Designing a minibinder for spermatogenesis-associated protein 4

The target is spermatogenesis-associated protein 4 from Cnidaria, and the sequence used here may represent one domain of it. Its site combines helices and loops, with a cluster of aromatic side chains alongside polar and charged ones.

Target sequence: MAHVLPREVLKWLQSLELSYPIHNSKRDFSNGYLIAEIFSWYYPQEIQIHMFQNGKSIESKISNWSLLQKLFNRLAFNIPKEEIDATIHCKSGAAVLLLQRIYMTLTQRSVPAFVESDIDF

Starting binder, 68 residues: SLSPEEVERYRRILKRELRAYIQRARPEGRVAEKVDLVVEVAEEFDELVRRGELTPETFERLLAKLSQ

This is the structural model for those sequences.
């Protein structure tokens, strides 16, 4: 069963006016481009969005996620590698879990319904 | 009422102002309290567009919330 974004996370994402629509979160966040765009709202001097490609090729995904992992290291944003890999491979629920972690980190707010153990990759 | 092109011009201005608002908040360590206002303002803009109530005056009142 596919996971659903919490309402407050979805409202937050919608307020960012991202460059591409979100129709299917597991597919749309797989290449890392929208993740980079979200971080550009909070850390514009740490990320050069023109270096990212909104493409489906494995080369685009590898390039984008390499840049994102360097950014995450600089910001001490600790995401389990299994969650990154699951997101890259479009696993059910992976993007939803990742977005909840990003929401909590960037906005300094909690997600009351967040239960990490409910996600099985 | 405003044309679709005029609405999109206001939407681009709003996005720029909301980004600047959040980016100022991050160094101050006040992001959590300011995210609520960003979401509220973005939702209110969409409501004004939906109701056909977006005007230069209503848009300026909306942006004024970011100065408080």
């Amino acid at each position: 069963m596919a996971h659903v974004l919490p309402r407050e996370v979805l409202k937050w994402l919608q307020s960012l006016e991202l460059s591409y629509p979100i129709h299917n979160s597991k597919r749309d966040f797989s290449n890392g481009y929208l993740i980079a765009e979200i971080f550009s709202w909070y850390y514009p001097q740490e990320i050069q969005i023109h270096m990212f490609q909104n493409g489906k090729s494995i080369e685009s995904k590898i390039s984008n996620w390499s840049l994102l992992q360097k950014l995450f290291n600089r910001l001490a944003f600790n995401i389990p590698k299994e969650e990154i890999d699951a997101t890259i491979h479009c696993k059910s629920g992976a993007a939803v879990l990742l977005l909840q972690r990003i929401y909590m980190t960037l906005t300094q707010r909690s997600v009351p319904a967040f239960v990490e153990s409910d996600i099985d990759f | 009422s405003l044309s679709p092109e005029e609405v999109e011009r206001y939407r681009r201005i709003l996005k720029r102002e909301l980004r600047a608002y959040i980016q100022r908040a991050r160094p101050e360590g006040r992001v959590a309290e300011k995210v609520d206002l960003v979401v509220e303002v973005a939702e209110e803009f969409d409501e004004l567009v939906r109701r056909g109530e977006l005007t230069p005056e209503t848009f300026e009142r909306l942006l004024a919330k970011l100065s408080q």

Helix 1 of the binder runs along the target's Glu17, Glu37 and the stretch from Ser40 to Pro44. Helix 2 meets the target's Lys11, Ser15 and Thr107 to Arg109. All structures and binding outcomes described here are computer predictions, not measurements.

Each mutant is made from, and compared with, the working design, meaning the best binder so far. Edits carry forward only where stated.

1. Q: What happens when the binder's Arg11, in helix 1, changes to His? A: The edit is predicted to destabilize the complex greatly. Arg11 lies against target Glu17 and forms a salt bridge with it, whereas the mutant cannot be placed reliably on the target. Histidine, shorter and mostly neutral, is probably a poor substitute in that charge pair.

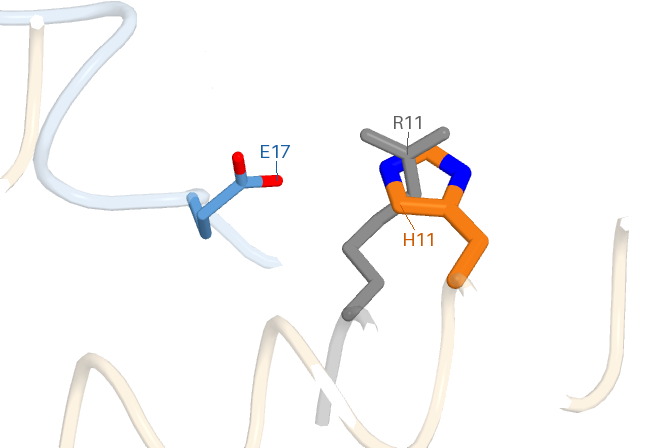
Arg11 to His near Glu17, with the old side chain gray, the new one orange and the target residue blue. The close-ups each come from a single predicted structure, whose polar contacts are dashed; the discussion ignores those that don't recur across predictions.

2. Q: How does Arg26 to Val, in helix 1, fare? A: It is predicted to stabilize the complex, and Val26 joins the working design. Arginine touches target Tyr42 and Tyr43 and hydrogen-bonds to the Tyr42 backbone. Valine keeps only the packing against Tyr42, and binder Val35 loses target Thr107. These losses do not explain the gain, though a compact nonpolar group may suit this aromatic surface.

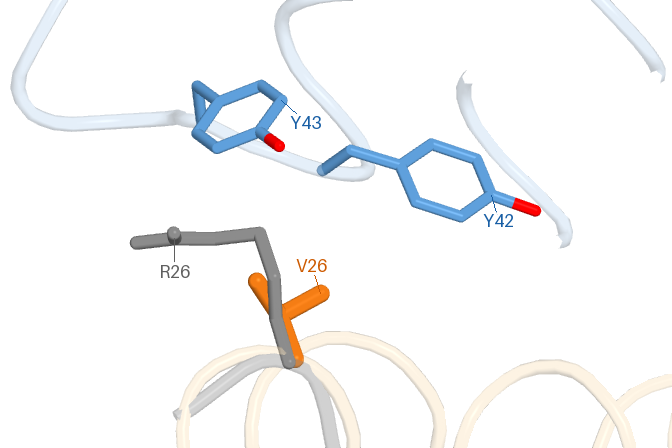
Arg26 to Val, with target Tyr42 and Tyr43.

3. Q: What does Arg11 to Glu do? A: Severe destabilization is predicted. No dependable binding arrangement emerges once the salt bridge partner of target Glu17 is gone. The edit would bring two negative charges together, so repulsion is a likely cause.

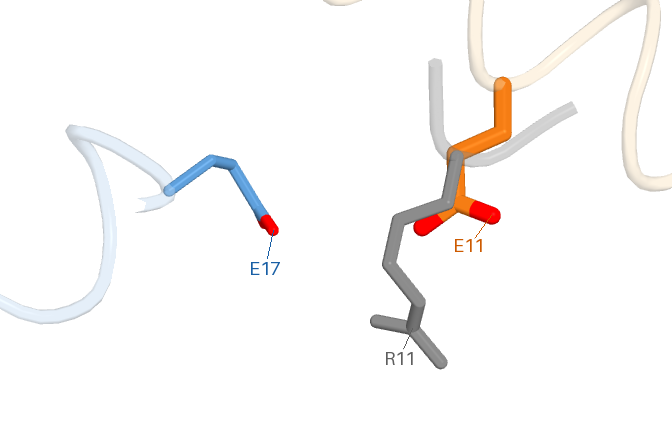
Arg11 to Glu beside target Glu17.

4. Q: What follows from Val35 to Thr, in helix 2? A: This mutant is predicted to destabilize the complex. Valine rests against target Arg109, while threonine meets Thr107 instead. Binder Ala32 picks up packing with Arg109, but binder Gln23 stops packing against target Trp41. Threonine resembles valine in shape, so its polar hydroxyl may be the drawback.

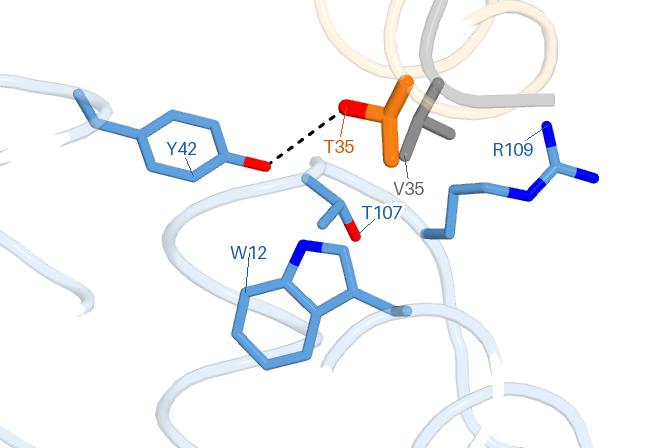
Val35 to Thr among target Trp12, Tyr42, Thr107 and Arg109.

5. Q: How does the complex respond to Leu18 to Gln, in helix 1? A: It is predicted to be strongly destabilized. Both side chains touch target Trp41, but binder Arg19 loses a hydrogen bond to target Ser40 as other contacts rearrange. A polar amide probably covers the tryptophan ring less well than leucine does.

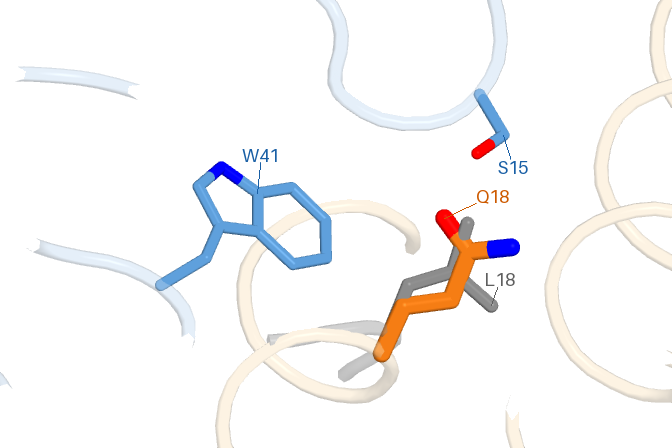
Leu18 to Gln, with target Ser15 and Trp41.

6. Q: What is the effect of Asp36 to Ser, in helix 2? A: The prediction is a large destabilization. Aspartate forms a salt bridge with target Arg109, which the small, neutral serine hardly reaches. New binder contacts with target Thr107 and Gln108 apparently cannot replace that attraction.

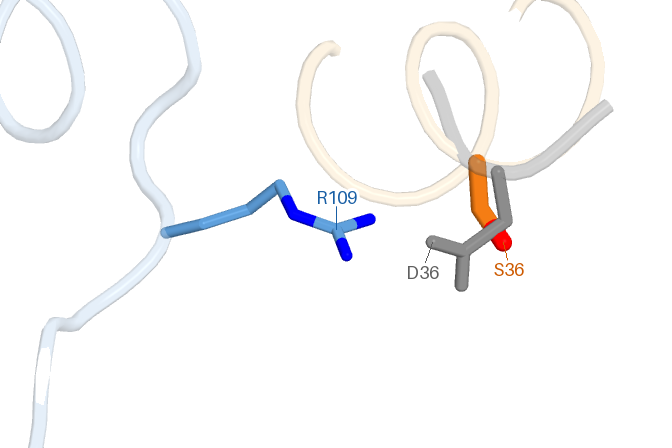
Asp36 to Ser beside target Arg109.

7. Q: What comes of Ala32 to Gly, in helix 2? A: Glycine is predicted to destabilize the complex. The backbone still hydrogen-bonds to target Thr107 and Arg109, but packing against Gln108 disappears with the methyl group. That loss may contribute, as may glycine's tendency to loosen helices.

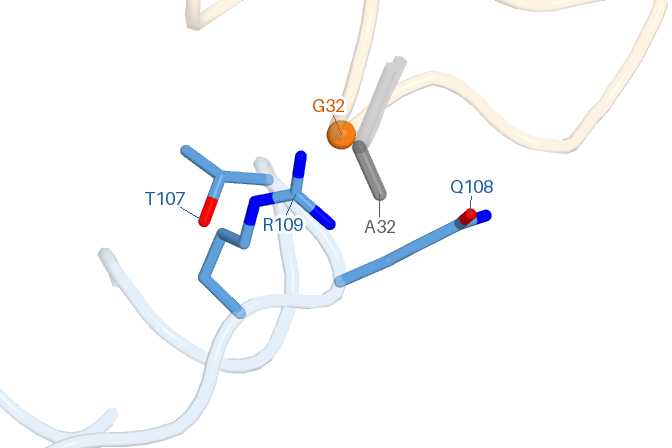
Ala32 to Gly, with target Thr107, Gln108 and Arg109.

8. Q: How does Leu18 to Ile compare with the working design? A: It is predicted to destabilize the complex sharply. Leucine sits against target Trp41, while the mutant's placement is too uncertain to assign contacts. Both residues are hydrophobic and equal in size, which suggests that shape matters here: isoleucine branches closer to the backbone.

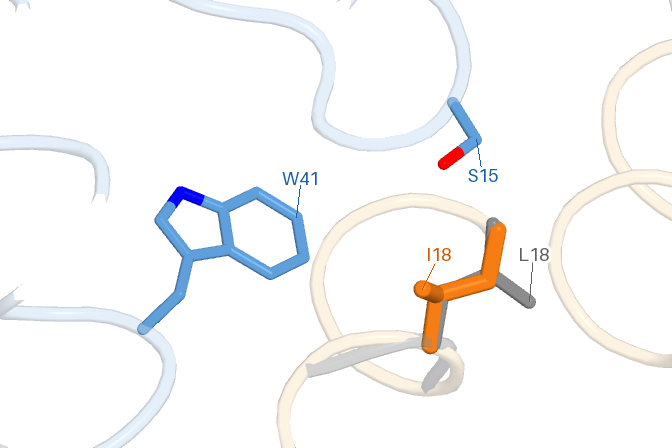
Leu18 to Ile near target Ser15 and Trp41.

9. Q: What happens with Val38 to Asp, in helix 2? A: The complex is predicted to be heavily destabilized. Valine only grazes target Ser15, and aspartate grazes Ser15 and Trp41. Among the losses elsewhere is the salt bridge from binder Lys15 to target Glu37. A negative charge here may be poorly solvated or may disturb neighboring charge pairs.

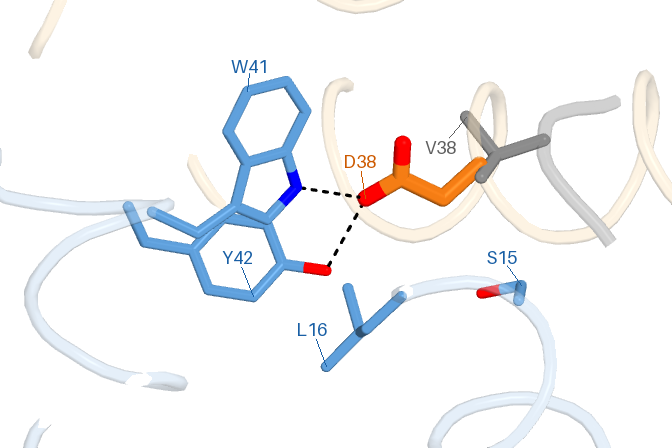
Val38 to Asp, with target Ser15, Leu16, Trp41 and Tyr42.

10. Q: What do Val31 to Gln and Ala32 to Ser do together in helix 2? A: They are predicted to stabilize the complex, and both enter the working design. Gln31 retains valine's contacts with target Tyr42 and Thr107, adding packing and a hydrogen bond with Gln108. Ser32 preserves alanine's contacts. Binder Val26 and Val35 also gain target Tyr43 and Thr107, respectively. Broader contact may explain the benefit, but neither edit can be credited alone.

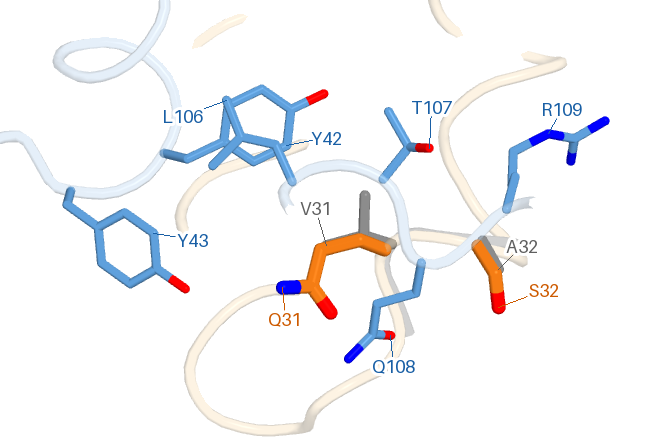
Val31 to Gln and Ala32 to Ser, with target Tyr42, Tyr43 and Leu106 through Arg109.

11. Q: What does Gln68 to Asn do at the binder's C-terminus? A: It is predicted to destabilize the complex greatly. Neither residue has a lasting contact with the target, yet the binder shifts. Its Arg19 and Gln23 lose hydrogen bonds to the backbone of target Ser40 and Trp41, while its Gln31 gains one to Trp41. Local contacts do not explain this distant effect.

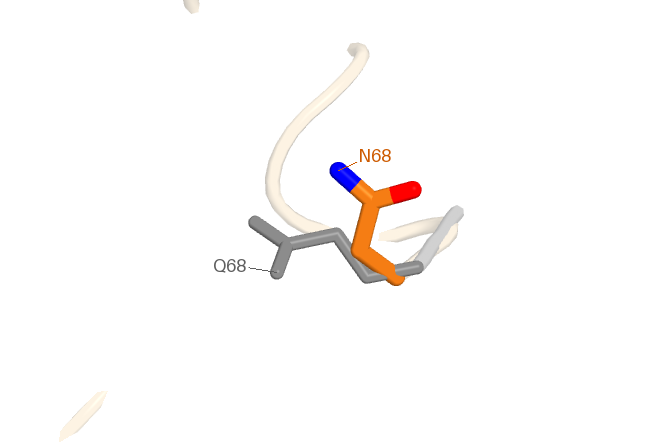
Gln68 to Asn, with the old binder laid onto the new pose and no target residue near enough to draw.

12. Q: How does a mutant combining Leu18 to Phe and Glu43 to Ser fare? A: Strong destabilization is predicted. In the working design, Leu18 meets target Trp41, and Glu43 in helix 2 forms a salt bridge with target Lys11. The mutant has no well-defined placement. The bulky ring, the missing charge or both could be responsible.

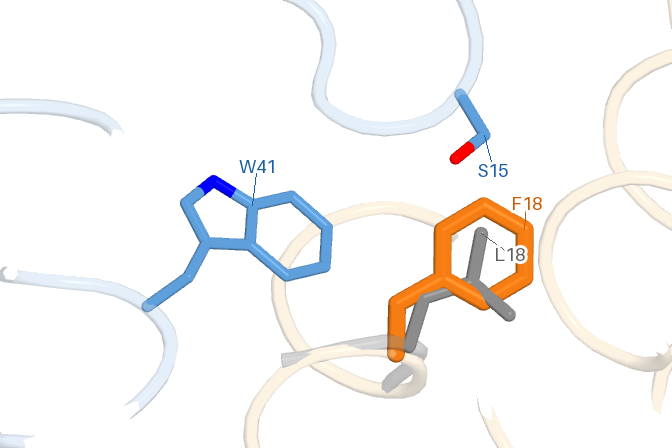
Leu18 to Phe near target Ser15 and Trp41, with the mutant laid onto the earlier design's pose.

13. Q: What is the result of Ile22 to Tyr, in helix 1? A: Tyrosine is predicted to destabilize the complex severely. Isoleucine nestles against target Tyr42, but where the mutant would sit is unclear. A large ring may not fit beside the target's own aromatic side chains.

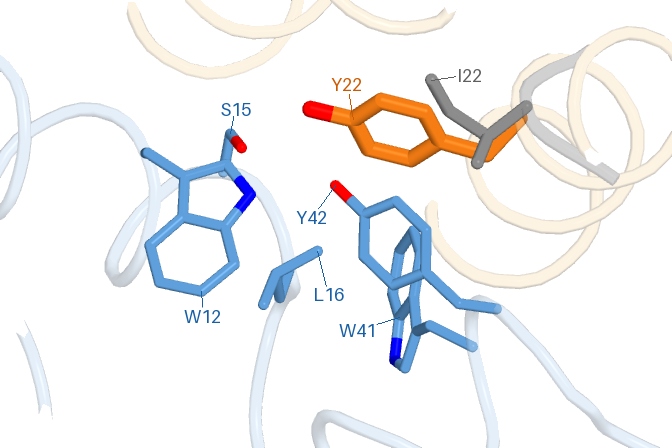
Ile22 to Tyr among target Trp12, Ser15, Leu16, Trp41 and Tyr42.

14. Q: What follows from Arg19 to Tyr, in helix 1? A: The edit is predicted to be highly destabilizing. Tyrosine still lies against target Trp41, but it makes none of arginine's hydrogen bonds to the side chain and backbone of target Ser40. Packing alone appears insufficient at this position.

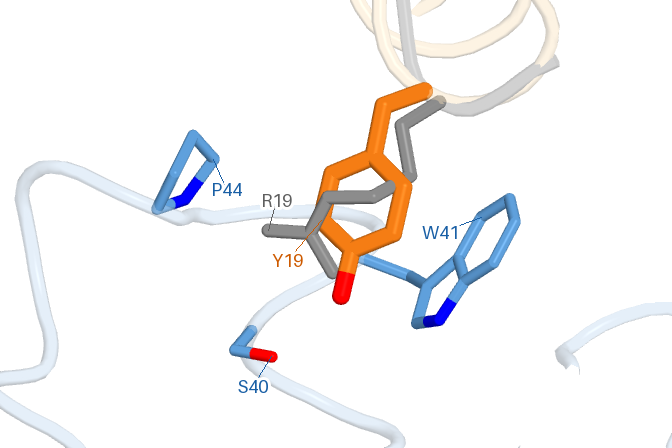
Arg19 to Tyr, with target Ser40, Trp41 and Pro44.

15. Q: What happens when Lys15 to Asn is paired with Arg19 to Phe in helix 1? A: Together they are predicted to destabilize the complex greatly. Lys15 forms a salt bridge with target Glu37, hydrogen-bonds to the Glu17 backbone and touches Trp41, while Arg19 bonds to Ser40. The mutant yields no trustworthy arrangement. Removing those polar links is a plausible cause, though the edits cannot be separated.

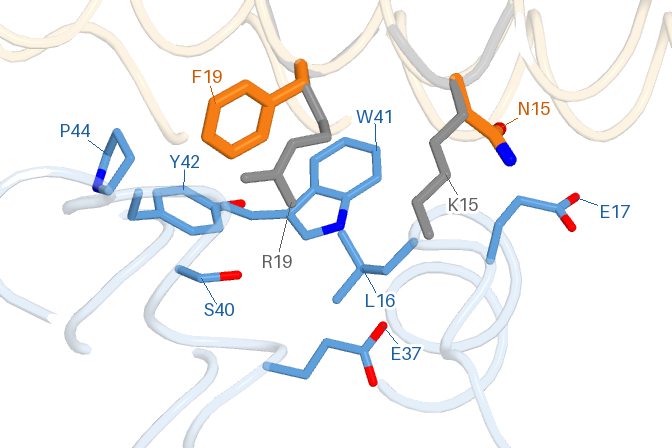
Lys15 to Asn and Arg19 to Phe, laid onto the earlier design's pose near target Glu17, Glu37, Ser40 and Trp41.

16. Q: How does Gln31 to Pro affect the complex? A: A large destabilization is predicted. Proline still touches target Gln108, but gives up the hydrogen bond to it and the contacts with Tyr42 and Thr107. Its rigid ring probably cannot span these parts of the site, and may also distort helix 2.

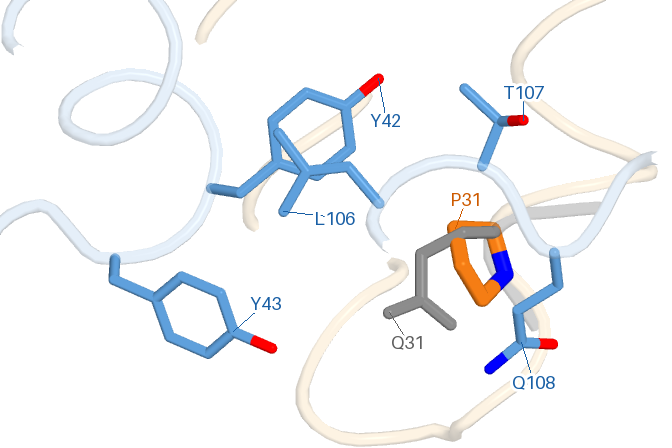
Gln31 to Pro, with target Tyr42, Tyr43 and Leu106 through Gln108.

17. Q: What comes of Val26 to Tyr? A: This mutant is predicted to destabilize the complex strongly. Valine contacts target Tyr42 and Tyr43, whereas tyrosine finds no consistent partner on the target. Since valine also outperforms arginine, this position seems to prefer a compact side chain.

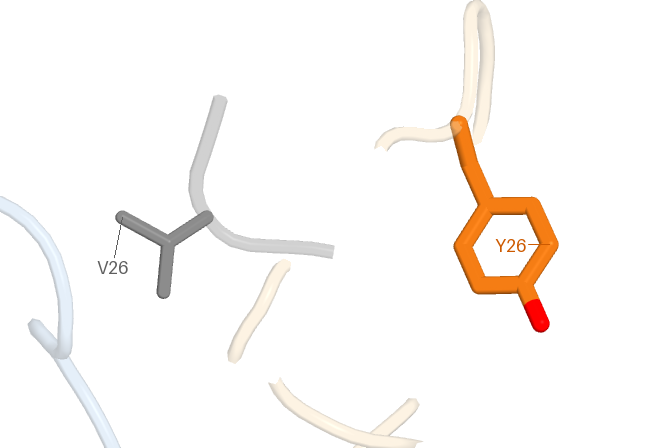
Val26 to Tyr, with the old binder laid onto the new pose and no target residue close enough to show.

18. Q: What does Arg11 to His do in the current working design? A: It is again predicted to destabilize the complex greatly. This time histidine touches and hydrogen-bonds to target Glu17, but forms no salt bridge. The binder shifts, and its Arg19 replaces its Lys15 as the partner of target Glu37. Every mutant at position 11 points to a need for arginine's charge, reach or both.

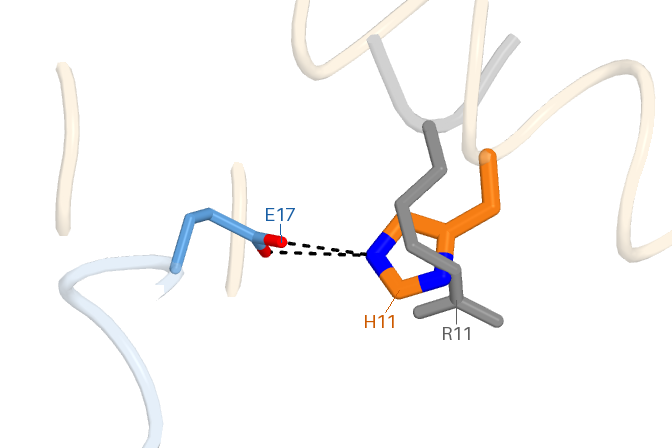
Arg11 to His next to target Glu17.

19. Q: How does Leu37 to Thr, in helix 2, fare? A: It is predicted to stabilize the complex, and the working design takes on Thr37. Neither residue stays in contact with the target, although binder Ile22 gains packing against target Trp41. Several destabilizing mutants gain that contact too, so the contacts leave this benefit unexplained.

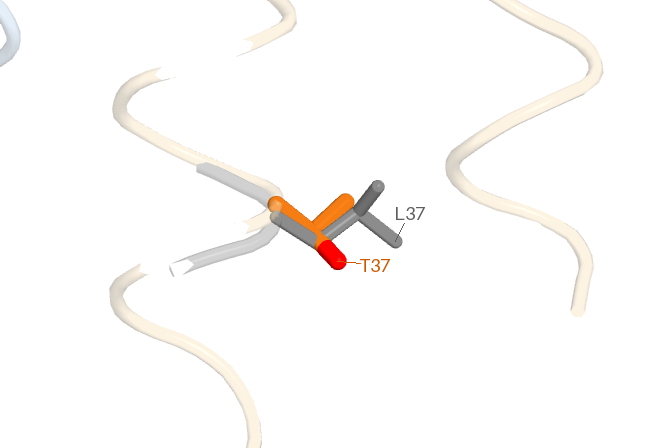
Leu37 to Thr, with no target residue near enough to draw.

The best design overall carries Arg26 to Val, Val31 to Gln, Ala32 to Ser and Leu37 to Thr. Its complex is predicted to be far more stable than the starting one, and its interface is modelled with confidence.

Final binder: SLSPEEVERYRRILKRELRAYIQRAVPEGRQSEKVDTVVEVAEEFDELVRRGELTPETFERLLAKLSQ

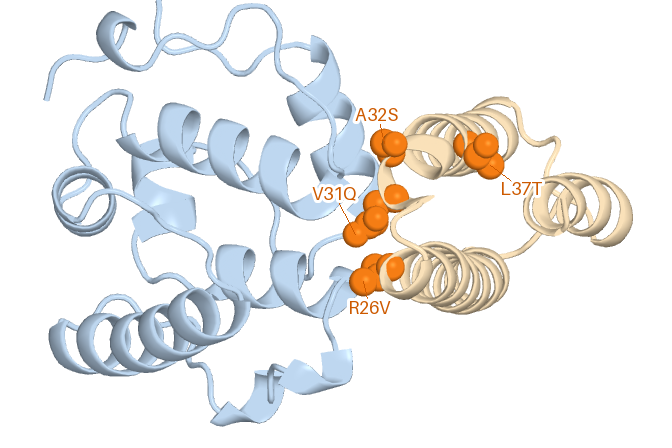
The whole final complex, with the target pale blue, the binder pale orange and side chains that differ from the start as orange spheres.

Against this target, the predictions favor closely fitted packing on the aromatic cluster, supported by complementary charges. On binder helix 1, they favor long, positive side chains: Arg11 for target Glu17, Arg19 for hydrogen bonds to Ser40, and probably Lys15 for Glu37. The target's Trp41, Tyr42 and Tyr43 are best served by the binder's aliphatic Leu18, Ile22 and Val26, with leucine's particular shape preferred at 18.

On helix 2, the predictions favor the Gln31 and Ser32 pair and a nonpolar Val35 along target Thr107 to Arg109, plus a negative Asp36 opposite Arg109. Binder Glu43 pairs with target Lys11, although, like Lys15, it is never edited alone. Binder Thr37 is preferred to leucine despite having no lasting target contact.

The predictions argue against breaking the salt bridges, placing aromatic rings at binder positions 19, 22 or 26, adding polarity at 18 or 35, and introducing proline at 31, glycine at 32 or aspartate at 38. Even a conservative edit away from the interface, as at binder position 68, deserves checking.